Interviewer: The target is a bacterial DUF7661 domain-containing protein: MQECRFNIFGTLIAVRADQRAWRAFYLGAEGKRRPADFIIPDDIQADALCEYLADLFHEEATPRNNTATQFTPPAFEA

The starting minibinder is: QRFYEYYDGLVRIEINGEDYYISADSYRYYLRKAAAAPDTPEGERERRRLRYALERRAMLYDRLLNQ

Designer: All structures and binding effects here are computed predictions, not experimental measurements.

Interviewer: Gain, loss or no change from Tyr52→Arg in the binder?

Designer: A large predicted loss. On the binder's second helix, Tyr52 lies against target Pro41, Asp43 and Ile44 and hydrogen-bonds to Asp43. With arginine, no reliable binding arrangement emerges, suggesting the ring's packing matters in this design. The start remains the incumbent.

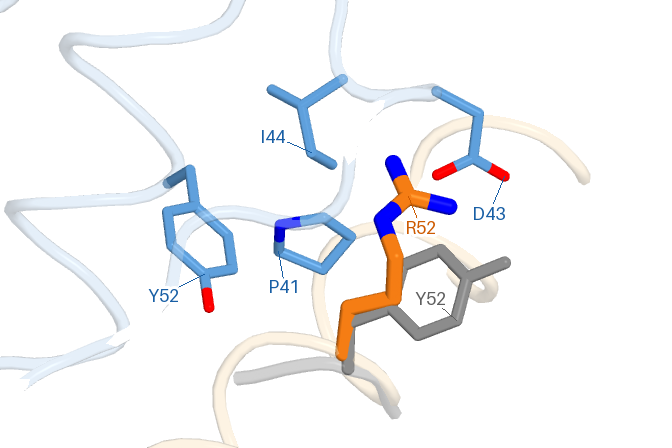
Tyr52→Arg overlaid on the earlier pose, with the old side chain gray, the new one orange, and target Pro41, Asp43, Ile44 and Tyr52 blue. In every panel, a dashed line is a polar contact in that particular model; a bond that most other predictions lack is treated as absent in the text.

Interviewer: Does Glu46→Arg improve the binder's affinity?

Designer: Yes, predicted affinity improves. This second-helix glutamate has no stable target contact, whereas arginine forms salt bridges with target Glu51 and Asp55. Placing positive charge beside these acids apparently outweighs losing binder Lys33's bridge to Asp55. This variant becomes the incumbent.

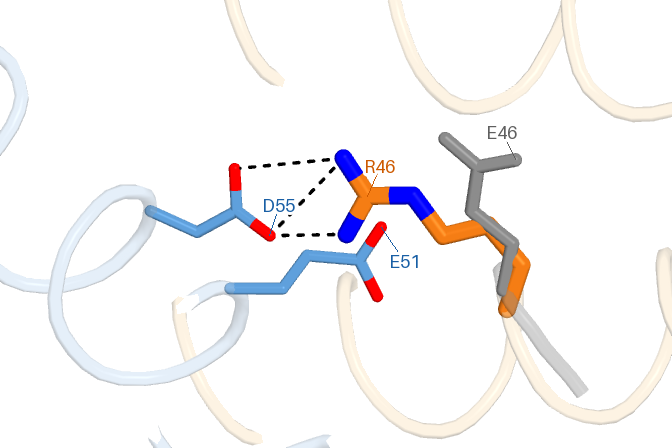
Glu46→Arg with target Glu51 and Asp55.

Interviewer: Would Tyr7→Gly with Ser23→Asp loosen the binder's grip?

Designer: Yes, its modelled grip loosens sharply. Ser23, on the second strand, hydrogen-bonds to target Glu59; aspartate puts a like charge there instead. Loop position 7 has no lasting contact either way. Repulsion is plausible, though glycine could also unsettle the fold. Neither is kept.

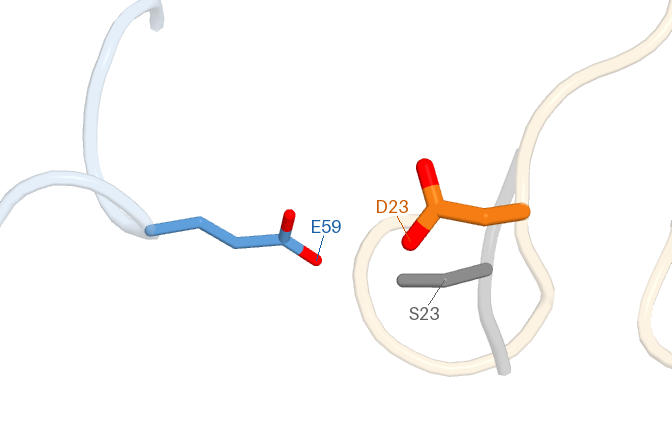
Ser23→Asp with target Glu59.

Interviewer: Compared with the incumbent, does Ser26→Gly plus Ala53→Gly improve binding?

Designer: No, predicted binding declines steeply, and both are dropped. First-helix Ser26 hydrogen-bonds to target His58 and Glu59, while second-helix Ala53 nestles against target Tyr52 and Asp55. Glycines remove both side chains and may weaken the helices. The variant has no dependable pose, and either mutation could be responsible.

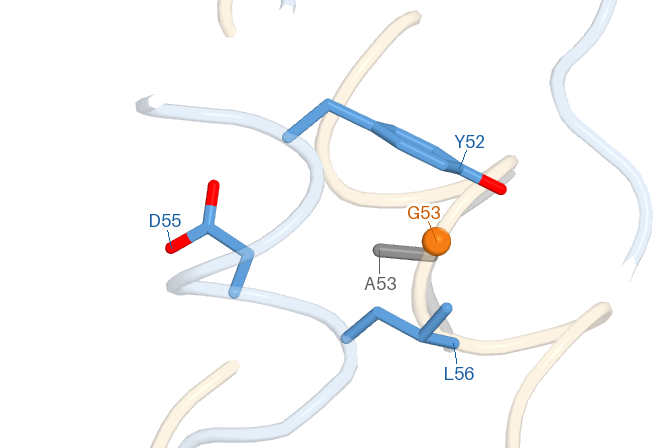
Ala53→Gly overlaid on the earlier pose, with target Tyr52, Asp55 and Leu56.

Interviewer: Evaluate the effect of Tyr52→Arg with Arg57→Lys on affinity.

Designer: Computed affinity increases, and both are kept. Binder Arg52 touches target Pro41 and forms a salt bridge with Asp43. On the same helix, Lys57 retains the bridge to target Glu59, loses that to Glu60, and rests against Leu56, hydrogen-bonding to its backbone. Binder Arg56 gains contact with target Pro41, while binder Ser23 loses its hydrogen bond. Arg52 fares badly in the starting design, so its value seems to depend on Lys57, Arg46 or both.

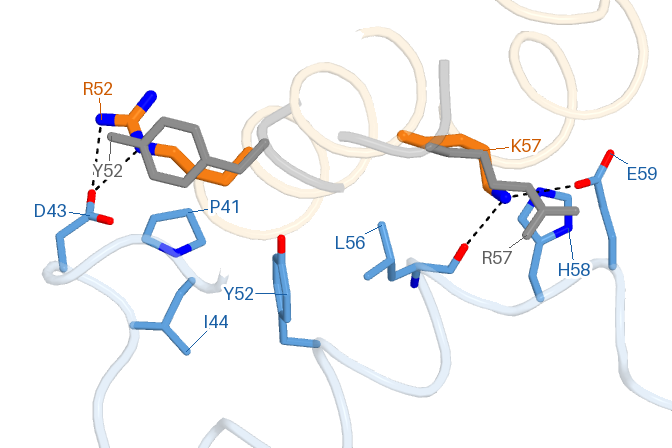
Tyr52→Arg and Arg57→Lys with target residues including Pro41, Asp43, Leu56 and Glu59.

Interviewer: Gain, loss or no change from Arg56→Trp?

Designer: A large predicted loss, so arginine stays. Both side chains reach from the second helix to target Ile39 and Pro41, so the contacts don't explain it. Added bulk, or lost positive charge near an acidic target, might.

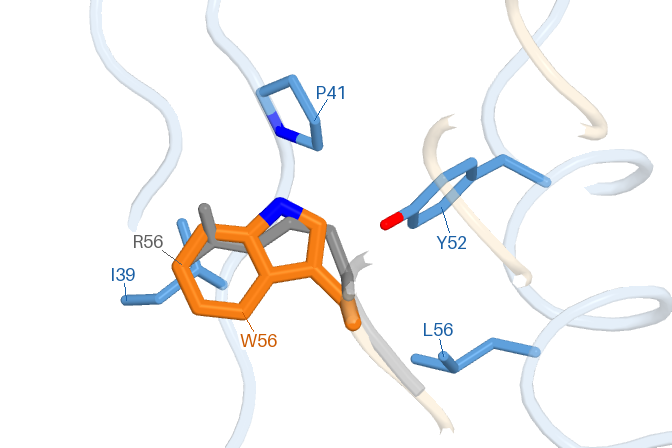
Arg56→Trp with target Ile39, Pro41, Tyr52 and Leu56.

Interviewer: Does Arg52→Lys improve affinity?

Designer: No, predicted affinity is about steady. Lysine preserves the contact with target Pro41 and the bridge to Asp43, suggesting either positive side chain serves here. The incumbent keeps arginine.

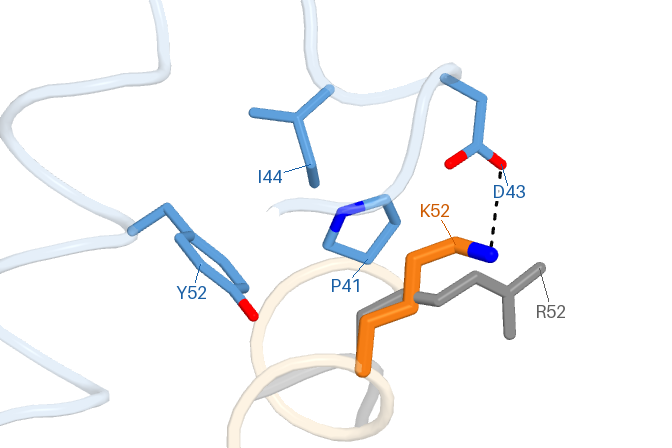
Arg52→Lys with target Pro41, Asp43, Ile44 and Tyr52.

Interviewer: Would a variant with Arg46→Glu and Ala53→Ser lose grip?

Designer: Yes, its expected grip loosens greatly, leaving no convincing pose. Glutamate would face target Glu51 and Asp55 with a like charge, and serine adds a polar group where alanine meets target Tyr52. Their effects can't be separated, and neither is kept.

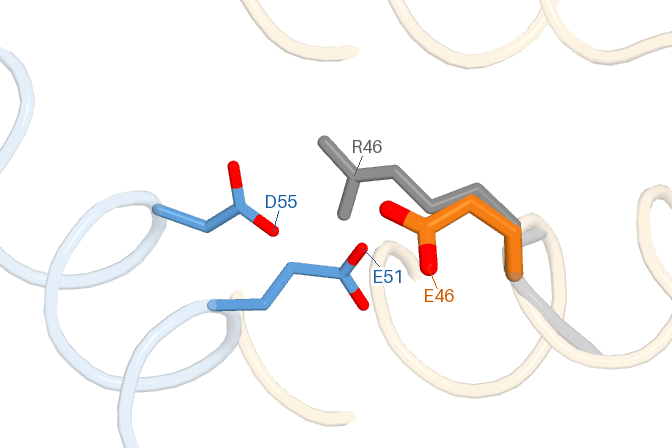
Arg46→Glu overlaid on the earlier pose, with target Glu51 and Asp55.

Interviewer: Against the incumbent, does Arg46→Lys with Leu50→Phe bind better?

Designer: No, predicted binding declines severely, so both are discarded. Arg46 and Leu50, a helical turn apart, both contact target Asp55, and the variant's placement is uncertain. Lysine may not span two acids as arginine does, or phenylalanine may crowd the site.

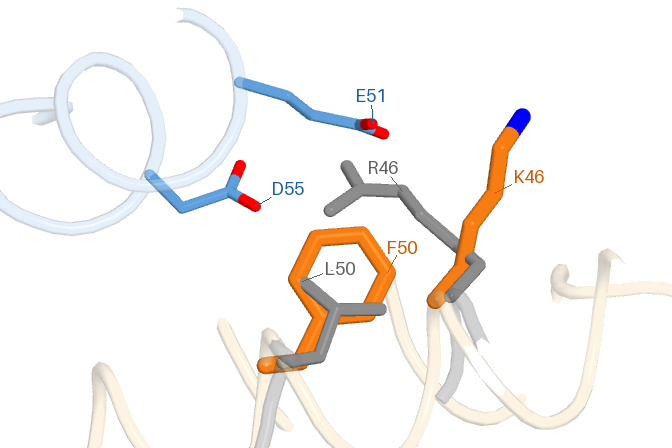
Arg46→Lys and Leu50→Phe with target Glu51 and Asp55.

Interviewer: Evaluate the effect of Ala53→Ile.

Designer: Modelled affinity decreases greatly, and no trustworthy pose remains. Alanine's methyl group sits against target Tyr52 and Asp55, where a larger, branched side chain probably cannot fit. Alanine stays.

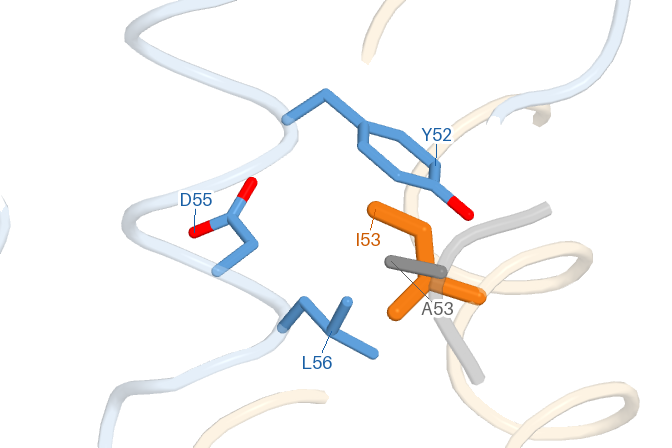
Ala53→Ile with target Tyr52, Asp55 and Leu56.

Interviewer: Gain, loss or no change from Arg28→Tyr with Arg46→Tyr?

Designer: A large predicted loss, with no well-defined complex. First-helix Arg28 has no stable target contact, but Arg46 bridges target Glu51 and Asp55, which neutral tyrosine cannot do. That is the likelier cause, though this pair alone cannot show it. The incumbent stands.

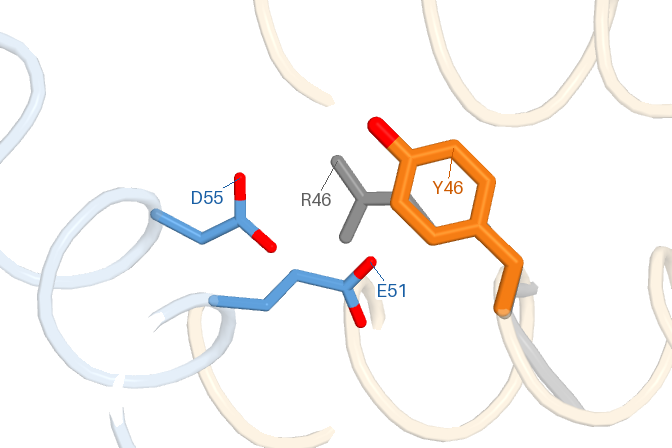
Arg46→Tyr overlaid on the earlier pose, with target Glu51 and Asp55.

Interviewer: Does Arg49→Asn improve affinity?

Designer: Yes, computed affinity improves, making this the incumbent. The second-helix arginine touches target Ile44 and Ala48 and bridges to Glu51; asparagine keeps only Ile44. However, binder Arg45 now hydrogen-bonds to target Gln45 and pairs with Asp47, and binder Arg52 reaches target Ile44. The shorter side chain may let its neighbours settle better.

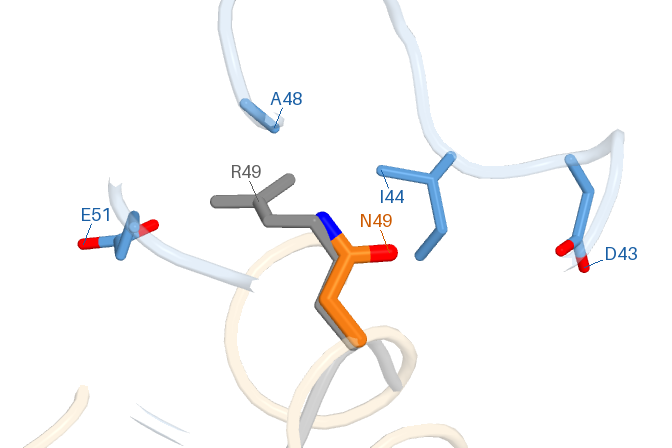
Arg49→Asn with target Asp43, Ile44, Ala48 and Glu51.

Interviewer: Would Arg28→Tyr alone loosen the grip?

Designer: No, the predicted grip stays about the same. Neither residue steadily engages the target, which points to position 46 as the source of the earlier pair's loss. The incumbent is unchanged.

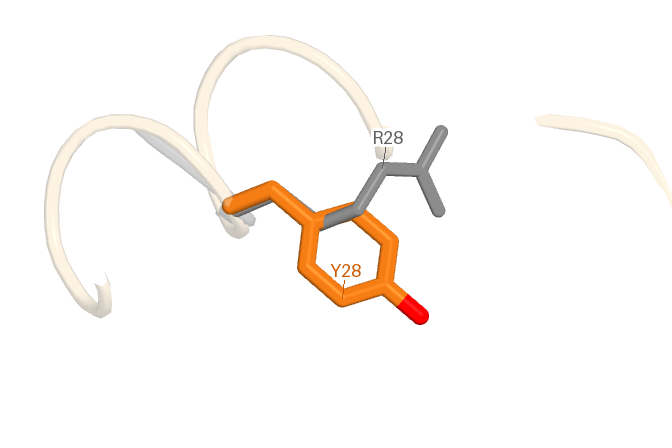
Arg28→Tyr, with no target residue near enough to draw.

Interviewer: Relative to the incumbent, does Leu50→Arg improve binding?

Designer: No, modelled binding declines. Leucine lies against target Asp55. Arginine adds salt bridges to Glu51 and Asp55, and binder Lys57 gains a hydrogen bond to target His58. But binder Tyr30 loses its packing against target Asp55 and His58 and its hydrogen bond to Asp55's backbone. That apparently costs more, and leucine stays.

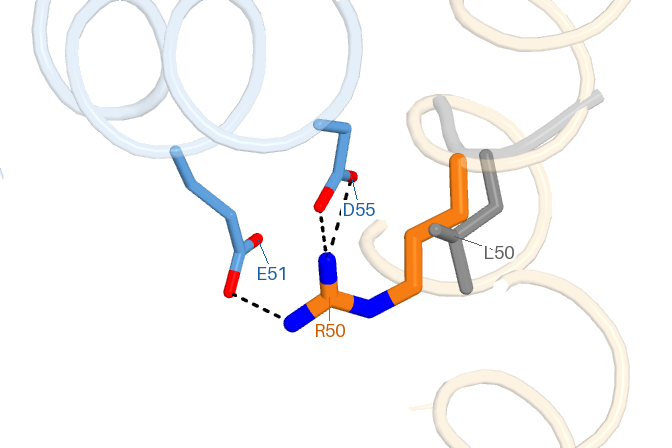
Leu50→Arg with target Glu51 and Asp55.

Interviewer: Evaluate Ser23→Lys together with Leu50→His.

Designer: Predicted affinity decreases, so neither is kept. Lys23 forms a salt bridge with target Glu59, which serine only grazes, and His50 touches target Glu51 and hydrogen-bonds to Asp55. Meanwhile binder Ser26 loses its bond to Glu59, and binder Arg46 loses its Glu51 packing and Asp55 bridge. The newcomers may compete with established contacts.

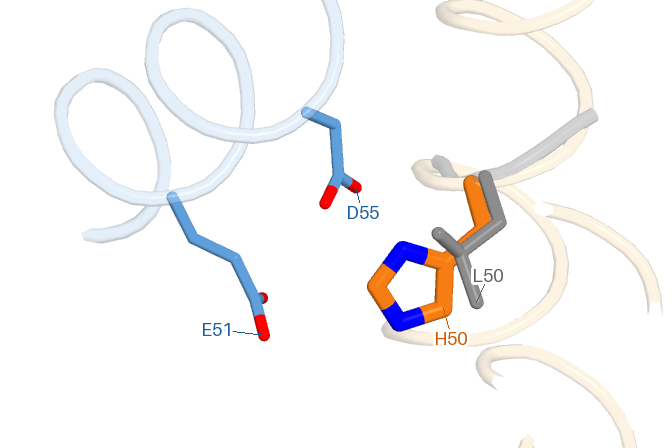
Leu50→His with target Glu51 and Asp55.

Interviewer: Gain, loss or no change from Arg28→Tyr with Asp62→Thr?

Designer: A predicted gain, and both are kept. The contacts don't explain it: neither position steadily touches the target before or after, and binder Ala53 loses contact with target Asp55. Since Arg28→Tyr alone changes little, second-helix Asp62→Thr seems to matter, by itself or in combination, perhaps by removing negative charge.

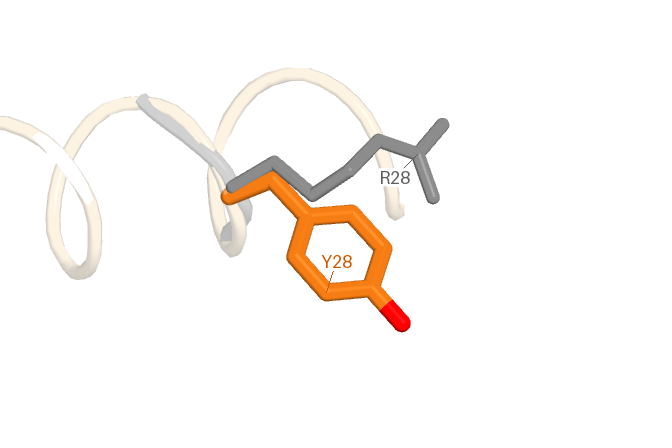
Arg28→Tyr, with no target residue within drawing range.

Interviewer: Which design is best overall?

Designer: The incumbent carrying Arg28→Tyr, Glu46→Arg, Arg49→Asn, Tyr52→Arg, Arg57→Lys and Asp62→Thr. It is predicted to bind far better than the start, with a confidently modelled interface: QRFYEYYDGLVRIEINGEDYYISADSYYYYLRKAAAAPDTPEGERRRRNLRRALERKAMLYTRLLNQ

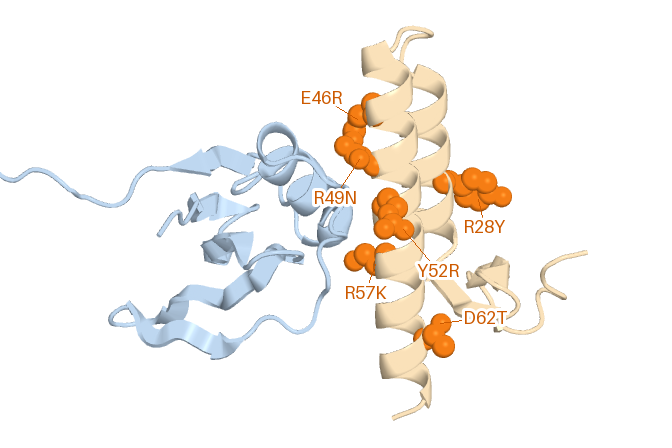
The final complex, with the target pale blue, the binder pale orange and the mutated side chains as orange spheres.

Interviewer: What does this target want from a binder?

Designer: The predictions favor well-placed positive charges along the binder's second helix: Arg45 facing target Asp47, Arg46 spanning target Glu51 and Asp55, arginine or lysine at 52 facing target Asp43, and Lys57 facing target Glu59. The charge at 52 is favored only in designs that also carry Arg46 and Lys57.

They also favor keeping the hydroxyl-bearing Ser26, Tyr29 and Tyr30 on the binder's first helix, against target Asp55, His58 and Glu59. Packing comes from the binder's short Asn49, nonpolar Leu50, small Ala53 and long Arg56. Binder Leu60 and Arg63 meet target Phe38 and the Asp37 backbone, though no variant tests them.

The predictions disfavor acidic residues facing the target's acids, extra bulk at binder position 53, tryptophan at 56, and new salt bridges that come at the expense of existing contacts.